Client: The target is a DUF2267 domain-containing protein from Nostocales.
Target sequence: MEYEQFLDAASQLPFIPDRETADAAVKAVLGILASKLDEEQAHQLTDNLPEPLNYQRLHSHQARKLPISADEYIAVICEQFKLDDIQASELIQETLRVTKEAVKDKIQELTSRLPADWSALIEAA
Starting antibody, heavy chain (H:) and light chain (L:), each numbered straight along its own sequence: VH: EVQLVESGGGLVKPGGSLKLSCTASGFTFSDYLFSWVRQTPEKRLEWVAFISQEGRVKYYPDTVKGRFTISRDNAENTLYLQMSSLKSEDTAIYYCARYEGSSLLYWGLGTTLTVSS VL: DIQMTQSPSSLSASLGGRVTITCKASQDINDQLAWYQHKPGKGPRLLIHYADELQPGIPSRFSGSGSGRDYSFSISNLEPEDVATYYCLQEDGLLSFGAGTKLELK

Here is the predicted structure of the unmutated complex.
């Protein structure tokens, strides 16, 4: 799985204007997900992701101070990228879809440790 | 004591619309996730909608997507299911259910929708 | 979509007996499986969650087991109150129910 596939998926959204925004968006979406996970699960996630989506970048930067519900996930993305709820949800879903392709069978372990709102959001992607 | 009370069921012709309500008491409504689940005349249980605490996360199976809309009013402690373009296969007893962790622990008694010409 | 194959569709058993119901998932659901009891005129009652964890207040004659894709539910020492329809439910993300098992006493 190449990082370009993550950027391609985000860039297909009409409200993502350029590749630089797609890069920032993918990192924000996955950074919050990674910080929802414990240290072991965050490594399981990032070990299957391409550079620059590594543990140090994703786990250390975003989530220590952010709300942890799926509603707040969407709200943070809305605020950071000036999107409405539908747009933020689409961005999250496209990024998670590609993430699920990269992580494959290990997604089950990630889902099992998340509250129902997070696991539903990931499963639906 | 946790209580969920569904209402608004009835008889509707195919193509019609109906809005179900679920009034909650005995807990802080805005803290919880909900689903609507229905039981068909064949006694199958089918999940039909999911909603998060603030309503930003909503999901539906393909069988009802585009026809059903789940919503909530946290100020009125009420969950809703707006149904449109109703079909005979939507005939069922509809339950609202509250999550406890990952599981649906608390259920109402249901309200019956019959779609018949 | 995760599909749940529940069997049998119906059971007839004697008072004091034992029955076993199975559910197979179309993929590994990591023990995210619940068992429900449903009687007419009432809401479904959660008996077991996370494959084998009995809900508080549920008699120990109800039990669950399994892992991966294969799960079982058993009732021992059957009582008249156990006449109901039983469902498995996978909770690994979006919900999928088994088709149900109607239990009757002989």
């Amino acid at each position: 799985m190449e990082y370009e596939q993550f950027l391609d998926a985000a860039s297909q959204l009409p409200f993502i204007p350029d590749r630089e925004t797609a890069d920032a968006a993918v990192k924000a979406v996955l950074g919050i997900l990674a910080s929802k996970l414990d240290e072991e699960q965050a490594h399981q996630l990032t070990d299957n992701l391409p550079e620059p989506l590594n543990y140090q970048r994703l786990h250390s930067h975003q989530a220590r101070k952010l709300p942890i519900s799926a509603d707040e996930y969407i709200a943070v993305i809305c605020e950071q990228f000036k999107l409405d709820d539908i747009q933020a949800s689409e961005l999250i879903q496209e990024t998670l879809r590609v993430t699920k392709e990269a992580v494959k069978d290990k997604i089950q372990e990630l889902t099992s440790r998340l509250p129902a709102d997070w696991s539903a959001l990931i499963e639906a992607a | 004591e946790v209580q969920l009370v569904e209402s608004g069921g009835g008889l509707v012709k195919p193509g019609g619309s109906l809005k179900l309500s679920c009034t909650a008491s005995g807990f802080t409504f805005s803290d919880y996730l909900f689903s609507w689940v229905r039981q068909t005349p064949e006694k199958r249980l089918e999940w039909v909608a999911f909603i998060s605490q603030e309503g930003r996360v909503k999901y539906y199976p393909d069988t009802v997507k585009g026809r059903f809309t789940i919503s909530r009013d946290n100020a009125e402690n009420t969950l809703y299911l707006q149904m449109s373009s109703l079909k005979s296969e939507d005939t069922a007893i509809y339950y609202c259910a509250r999550y406890e962790g990952s599981s649906l622990l608390y259920w109402g008694l249901g309200t019956t929708l019959t779609v018949s010409s | 979509d995760i599909q749940m194959t529940q069997s049998p569709s119906s059971l007839s058993a004697s008072l004091g007996g034992r029955v076993t119901i199975t559910c197979k998932a179309s993929q590994d659901i990591n023990d995210q499986l619940a068992w429900y009891q449903h009687k007419p005129g009432k809401g479904p009652r959660l008996l077991i969650h996370y494959a084998d964890e009995l809900q508080p207040g549920i008699p120990s004659r109800f039990s669950g087991s399994g892992s991966g894709r294969d799960y079982s539910f058993s009732i021992s020492n059957l009582e008249p109150e156990d006449v109901a329809t039983y469902y498995c439910l996978q909770e690994d993300g979006l919900l999928s129910f088994g088709a149900g098992t109607k239990l009757e006493l002989k």

Consultant: The structures and the binding outcomes alike are computed by a model, not measured, so whether any of these designs really binds is unknown.

Client: The first round is L:G93→T, in CDR-L3. The glycine sits near target S119, A120 and E123 without making firm contact. What happens?

Consultant: Predicted binding is essentially unchanged, so the starting design remains the parent. The threonine does pack on target E123, but H:L33 loses target A116 and H:Y59 shifts from A120 and L121 towards E123. The new contact probably only pays for those losses.

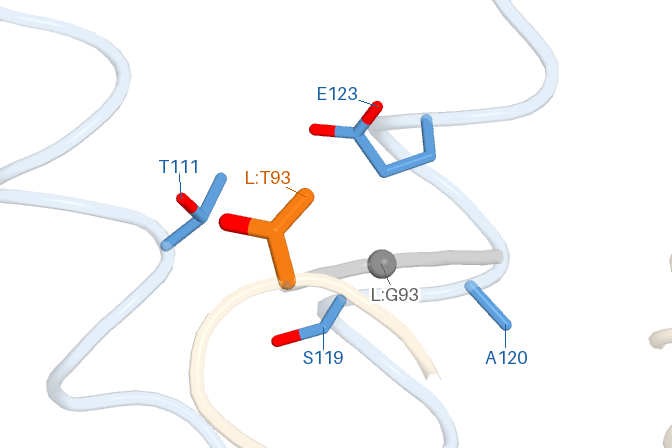
Close-up of L:G93→T, with the old residue in gray, the new side chain in orange and target residues T111, S119, A120 and E123 in blue. In every panel, a dashed line is a polar contact in that particular model; a bond that most other predictions lack is treated as absent in the text.

Client: Next, H:Y59→W + H:Y99→F. Y59, in CDR-H2, packs on target A120, L121 and A124; Y99, in CDR-H3, packs on target A116.

Consultant: This pair is predicted to impair binding badly, and the parent stays. W59 still covers target A120 and A124 and adds E123, but it gives up L121. F99 keeps A116. Tryptophan's bulk may fit poorly here, though the contacts don't settle it, and the two substitutions can't be separated.

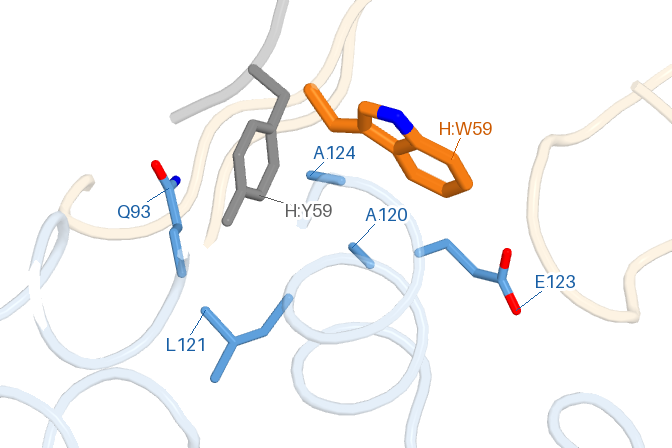
Close-up of H:Y59→W beside target residues Q93, A120, L121, E123 and A124.

Client: Then H:Q53→S, in CDR-H2. The glutamine's backbone hydrogen-bonds to target D71.

Consultant: It comes out behind in the prediction, so Q53 stays. The backbone bond survives, and the serine side chain even adds its own hydrogen bond to D71. The contacts therefore don't explain the loss; they show only that an extra polar contact is no guarantee of a gain.

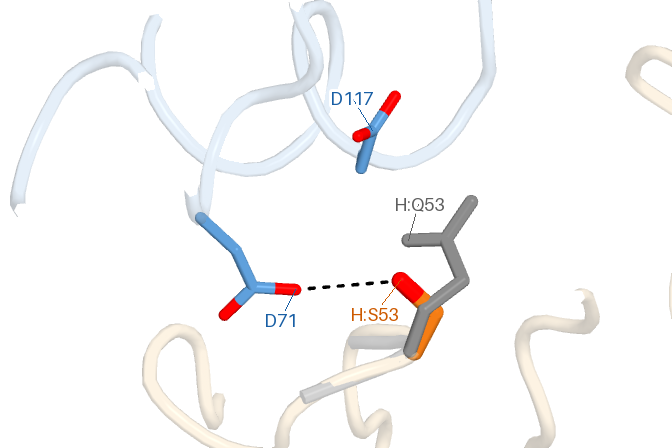
Close-up of H:Q53→S beside target residues D71 and D117.

Client: What about H:R56→H + L:L94→F? R56, in CDR-H2, forms a salt bridge with target D85, packs on D71, I74 and D85, and bonds to D71 through its backbone. L94, in CDR-L3, packs on target A120, E123 and A124.

Consultant: A large predicted loss, and the parent is kept. The model can't place this variant reliably, so there are no new contacts to read. Histidine is shorter than arginine and usually less charged, so a weaker hold on the acidic residues is a likely factor. The phenylalanine may share the blame.

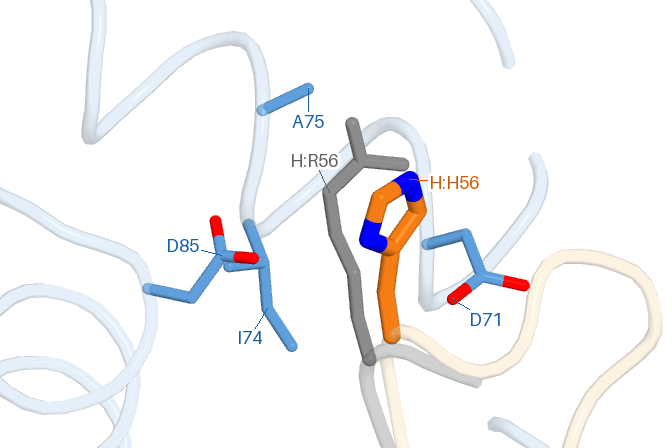
Close-up of H:R56→H, laid onto the earlier design's pose, beside target residues D71, I74, A75 and D85.

Client: Back to the light chain: L:G93→F, at the glycine that lies near target S119, A120 and E123.

Consultant: Affinity is expected to be reduced severely, so the parent keeps its glycine. Again the model finds no dependable placement. A large aromatic ring where there was no side chain at all probably asks for more room than this spot offers.

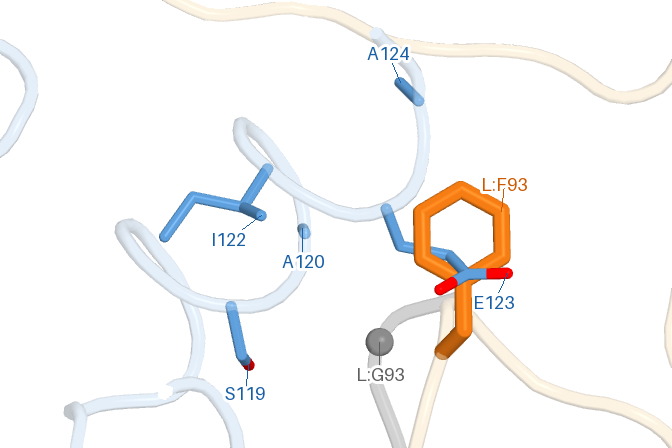
Close-up of L:G93→F, laid onto the earlier design's pose, beside target residues S119, A120, I122, E123 and A124.

Client: The next round is H:F50→M + H:S102→R. F50, in CDR-H2, packs on target A116, D117 and A120. S102, in CDR-H3, is close to target A116 but has no firm hold.

Consultant: Predicted binding is stronger, and this pair becomes the new parent. M50 keeps only target A120. R102 hydrogen-bonds to the backbone of T111 and L114 and to S119, and packs on S112. The long, polar arginine plausibly supplies the gain by reaching a loop that serine couldn't, but this round doesn't isolate it.

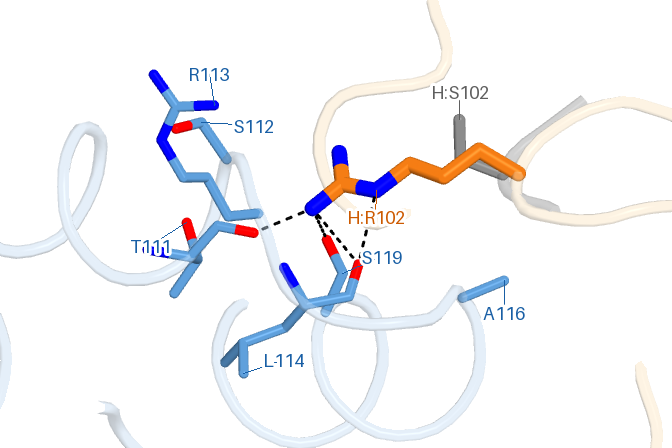
Close-up of H:S102→R beside target residues T111, S112, R113, L114, A116 and S119.

Client: On that parent, H:Y59→R + H:G101→W. Y59 packs on target A120, L121 and A124, while G101, in CDR-H3, merely sits close to A116.

Consultant: The pair is predicted to impair binding, so neither is carried forward. W101 gains plenty, packing on target R113, L114 and P115 and bonding to the R113 backbone. R59 bonds to the backbone of A120 but no longer covers L121 or A124. Swapping an aromatic ring for a charge on that greasy patch may cost more than the tryptophan returns.

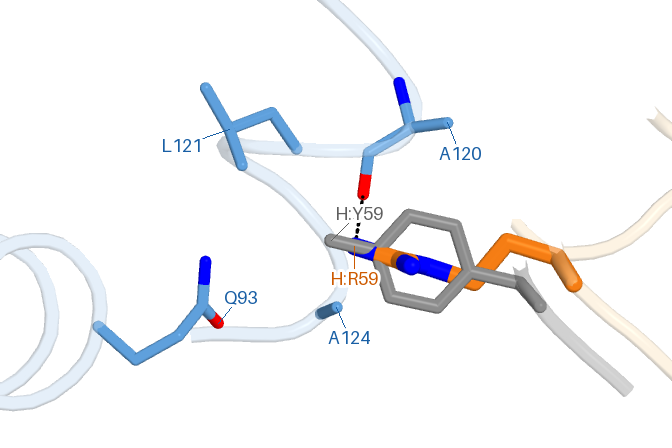
Close-up of H:Y59→R beside target residues Q93, A120, L121 and A124.

Client: Now H:L33→Q, in CDR-H1, where the leucine packs on target A116 and D117.

Consultant: No real change is predicted, and L33 stays. The glutamine keeps both contacts and adds hydrogen bonds to D117, side chain and backbone. Burying a polar group has a price, which may cancel what those bonds bring.

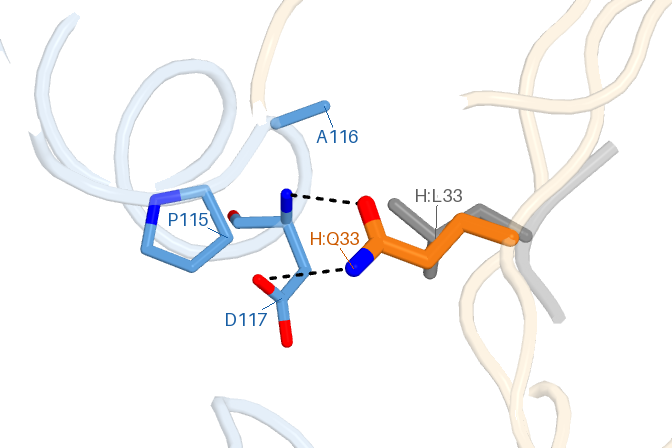
Close-up of H:L33→Q beside target residues P115, A116 and D117.

Client: And H:V57→P, in CDR-H2? The valine packs on target A70.

Consultant: Predicted binding is weaker, and the parent is unchanged. On paper the proline touches more, packing on target A70, D71 and I74. Proline is rigid, though, and may strain a loop whose neighbours hold D71.

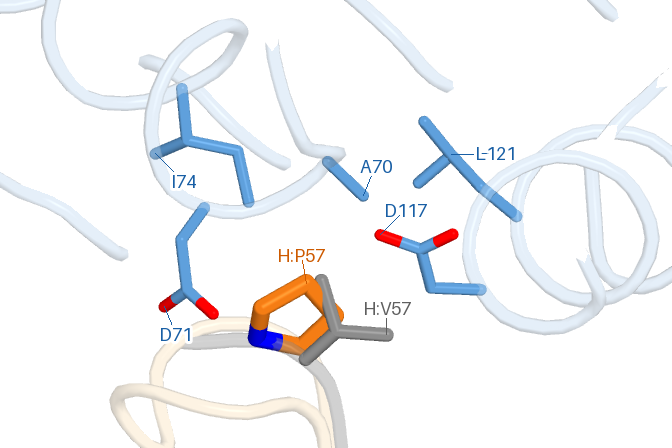
Close-up of H:V57→P beside target residues A70, D71, I74, D117 and L121.

Client: A light-chain pair: L:Q27→Y + L:D92→L. Q27, in CDR-L1, lies near target Q108. D92, in CDR-L3, lies near Q108, T111, S119 and E123. Neither has a firm contact.

Consultant: This substitution pair is predicted to improve binding and is carried forward as the parent. L92 packs on target Q108, whereas Y27 finds no lasting contact. Removing an acidic side chain from the neighbourhood of target E123 could also help, but the credit belongs to the pair.

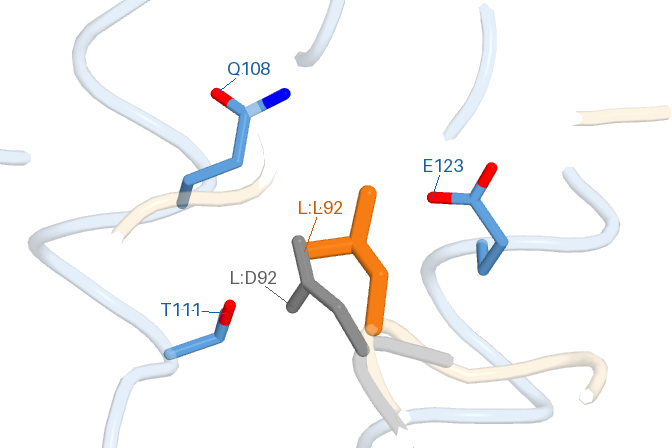
Close-up of L:D92→L beside target residues Q108, T111 and E123.

Client: Next, L:Q32→V + L:G93→T. Q32, in CDR-L1, is near target S112, and G93 again lies by S119, A120 and E123.

Consultant: The two designs come out level in the prediction, so the parent stands. V32 packs on target S112 and T93 on E123, while L:L94 loses its contact with A124. Gains and losses seem to offset each other.

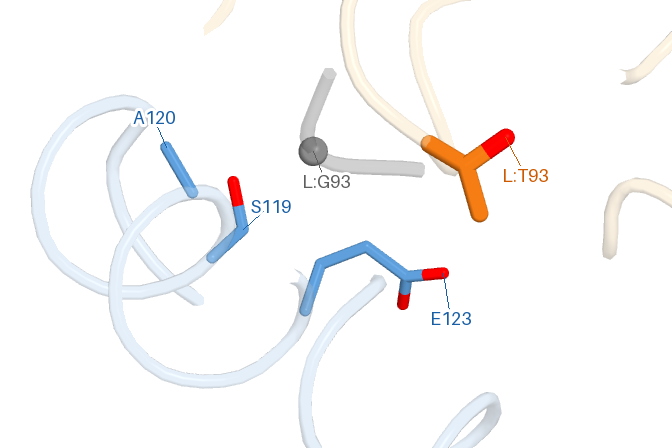
Close-up of L:G93→T, made together with L:Q32→V, beside target residues S119, A120 and E123.

Client: What does H:M50→F do, putting back the original phenylalanine? The methionine packs on target A120.

Consultant: Hardly anything: predicted affinity is about the same, and M50 stays. F50 packs on target D117 as well as A120. Both side chains are sizeable and hydrophobic, so either appears to serve. That also suggests that arginine at H:102 did most of the work when the two arrived together.

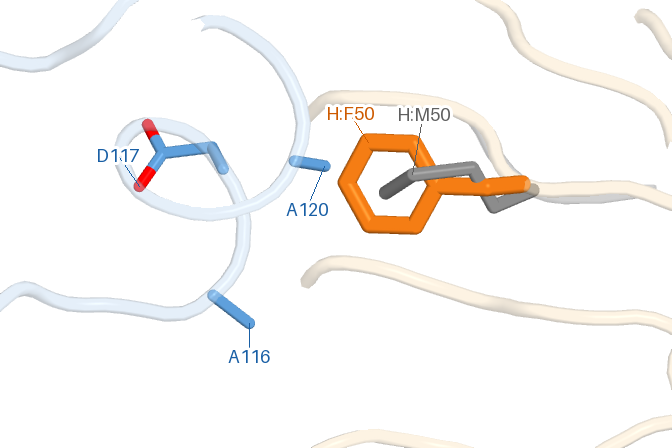
Close-up of H:M50→F beside target residues A116, D117 and A120.

Client: Then H:E54→G + L:G93→T. E54, in CDR-H2, packs on target D71 and bonds to it through its backbone, although the two acids sit close together. G93 is as before.

Consultant: A large predicted loss; the parent is kept. G54 retains the backbone bond and relieves the clash of like charges, but it has no side chain to pack. T93 packs on target E123, and H:R102 loses its bond to the T111 backbone. Which substitution does the damage can't be told from this pair.

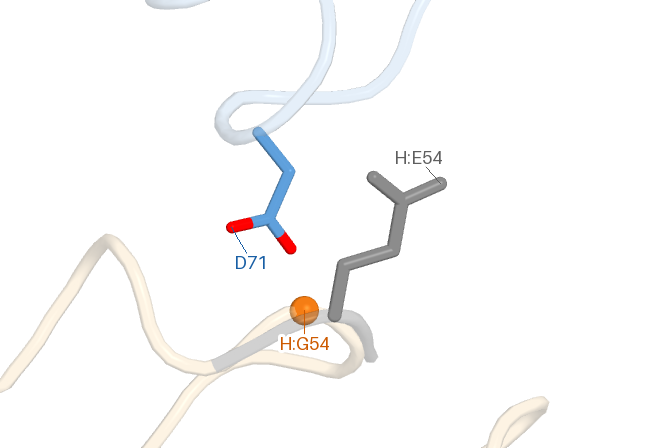
Close-up of H:E54→G beside target residue D71.

Client: L:Q32→H + L:L92→Y next. Q32 is near target S112, and L92 packs on Q108.

Consultant: Predicted binding doesn't move appreciably, so both residues stay. H32 packs on target S112 and bonds to its backbone; Y92 packs on Q108 and bonds to its backbone and to T111. Only L:L94's contact with A124 is lost, so the contacts don't explain why nothing is gained.

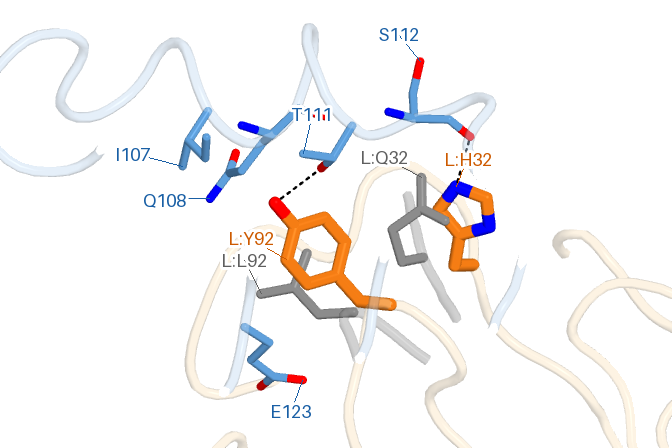
Close-up of L:Q32→H and L:L92→Y beside target residues I107, Q108, T111, S112 and E123.

Client: Now L:G93→T by itself on this parent, at the glycine near target S119, A120 and E123.

Consultant: Alone, it is predicted to weaken binding greatly, and G93 stays. T93 packs on target E123, but L:L94 lets go of A124. That small trade doesn't account for so large a drop. It does mean the E54→G pair's loss can't be pinned on H:54.

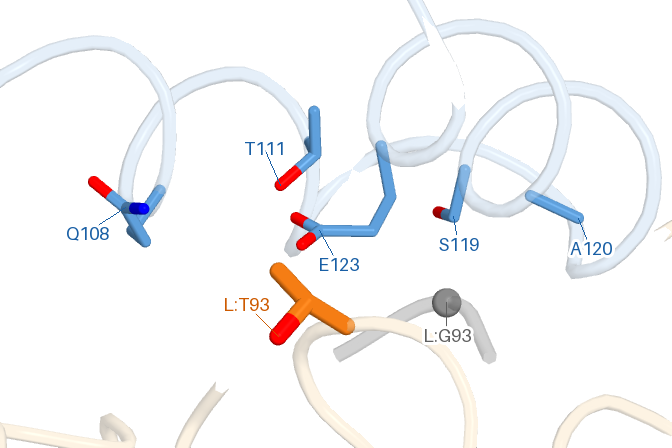
Close-up of L:G93→T as a single substitution beside target residues Q108, T111, S119, A120 and E123.

Client: H:L33→V, then. The leucine packs on target A116 and D117.

Consultant: This one comes out ahead in the prediction and becomes the parent. The smaller valine keeps target D117 but not A116. Meanwhile H:R102 gains a bond to the S112 backbone, and H:E54 no longer crowds D71. A slimmer side chain may let the neighbouring loops settle better.

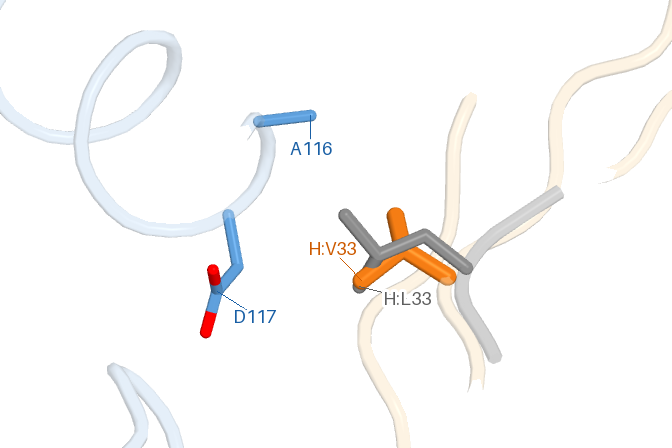
Close-up of H:L33→V beside target residues A116 and D117.

Client: And H:D31→K + L:L94→P? D31, in CDR-H1, has no steady contact with the target; L94 packs on target A120 and E123.

Consultant: Affinity is expected to fall, so the parent holds. K31 still touches nothing steadily, and P94 is left with only a loose approach to E123. H:R56 picks up a salt bridge with target D71, yet the light chain loses hydrophobic cover, a plausible cause.

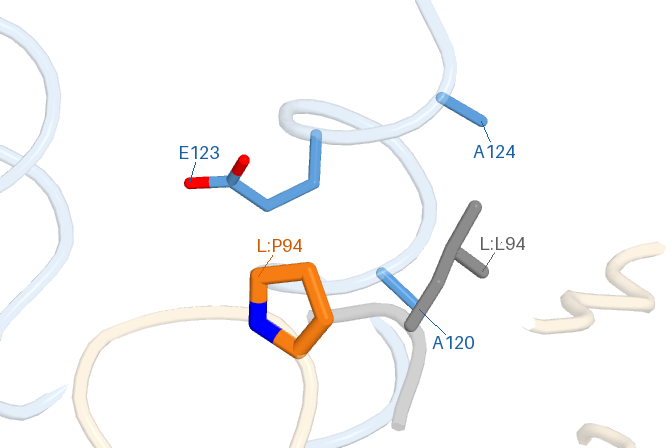
Close-up of L:L94→P beside target residues A120, E123 and A124.

Client: Which design stands at the end?

Consultant: The parent from the H:L33→V round. It also carries H:F50→M, H:S102→R, L:Q27→Y and L:D92→L, and its predicted binding is far stronger than the starting design's.
Final sequences: VH: EVQLVESGGGLVKPGGSLKLSCTASGFTFSDYVFSWVRQTPEKRLEWVAMISQEGRVKYYPDTVKGRFTISRDNAENTLYLQMSSLKSEDTAIYYCARYEGRSLLYWGLGTTLTVSS VL: DIQMTQSPSSLSASLGGRVTITCKASYDINDQLAWYQHKPGKGPRLLIHYADELQPGIPSRFSGSGSGRDYSFSISNLEPEDVATYYCLQELGLLSFGAGTKLELK

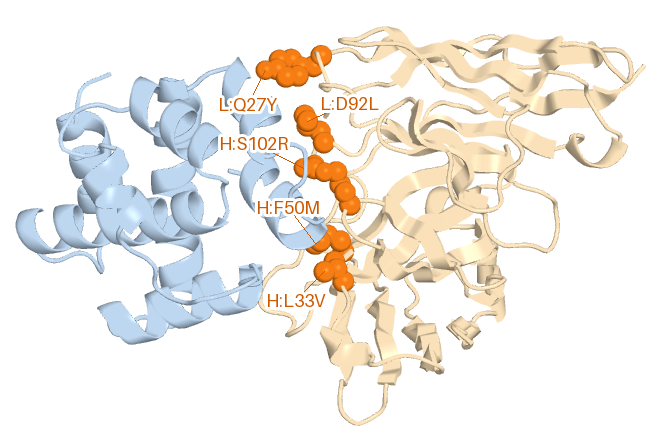
The whole final complex, with the target in pale blue, the antibody in pale orange and the side chains that differ from the start as orange spheres.

Client: So what does this target want from a binder?

Consultant: The predictions favor matching three areas.

Around target D71 and D85, they favor a positive, long side chain at H:56, with the CDR-H2 backbone holding D71. Arginine there was challenged only alongside a change at L:94, so its share is uncertain. Q53 and V57 are best left alone: serine and proline each lose, despite added contacts.

On the small, greasy patch of A116, A120, L121 and A124, they favor tyrosine at H:59, since tryptophan and arginine both lose, though each in a pair. Methionine or phenylalanine serves at H:50, and compact valine beats leucine at H:33. Leucine suits L:94; phenylalanine and proline lose there, again in pairs.

Along the loop from S112 to L114 and nearby T111, they favor a long, polar side chain that can reach the backbone, as arginine does at H:102. Beside it, leucine or tyrosine works at L:92 near Q108, and the acidic original looks less suitable, though it was replaced together with L:27.

What to avoid is filling L:93. Threonine never improves the prediction there and phenylalanine is much worse, so glycine is the safe choice. More broadly, a longer list of contacts is not by itself a sign of a better predicted binder.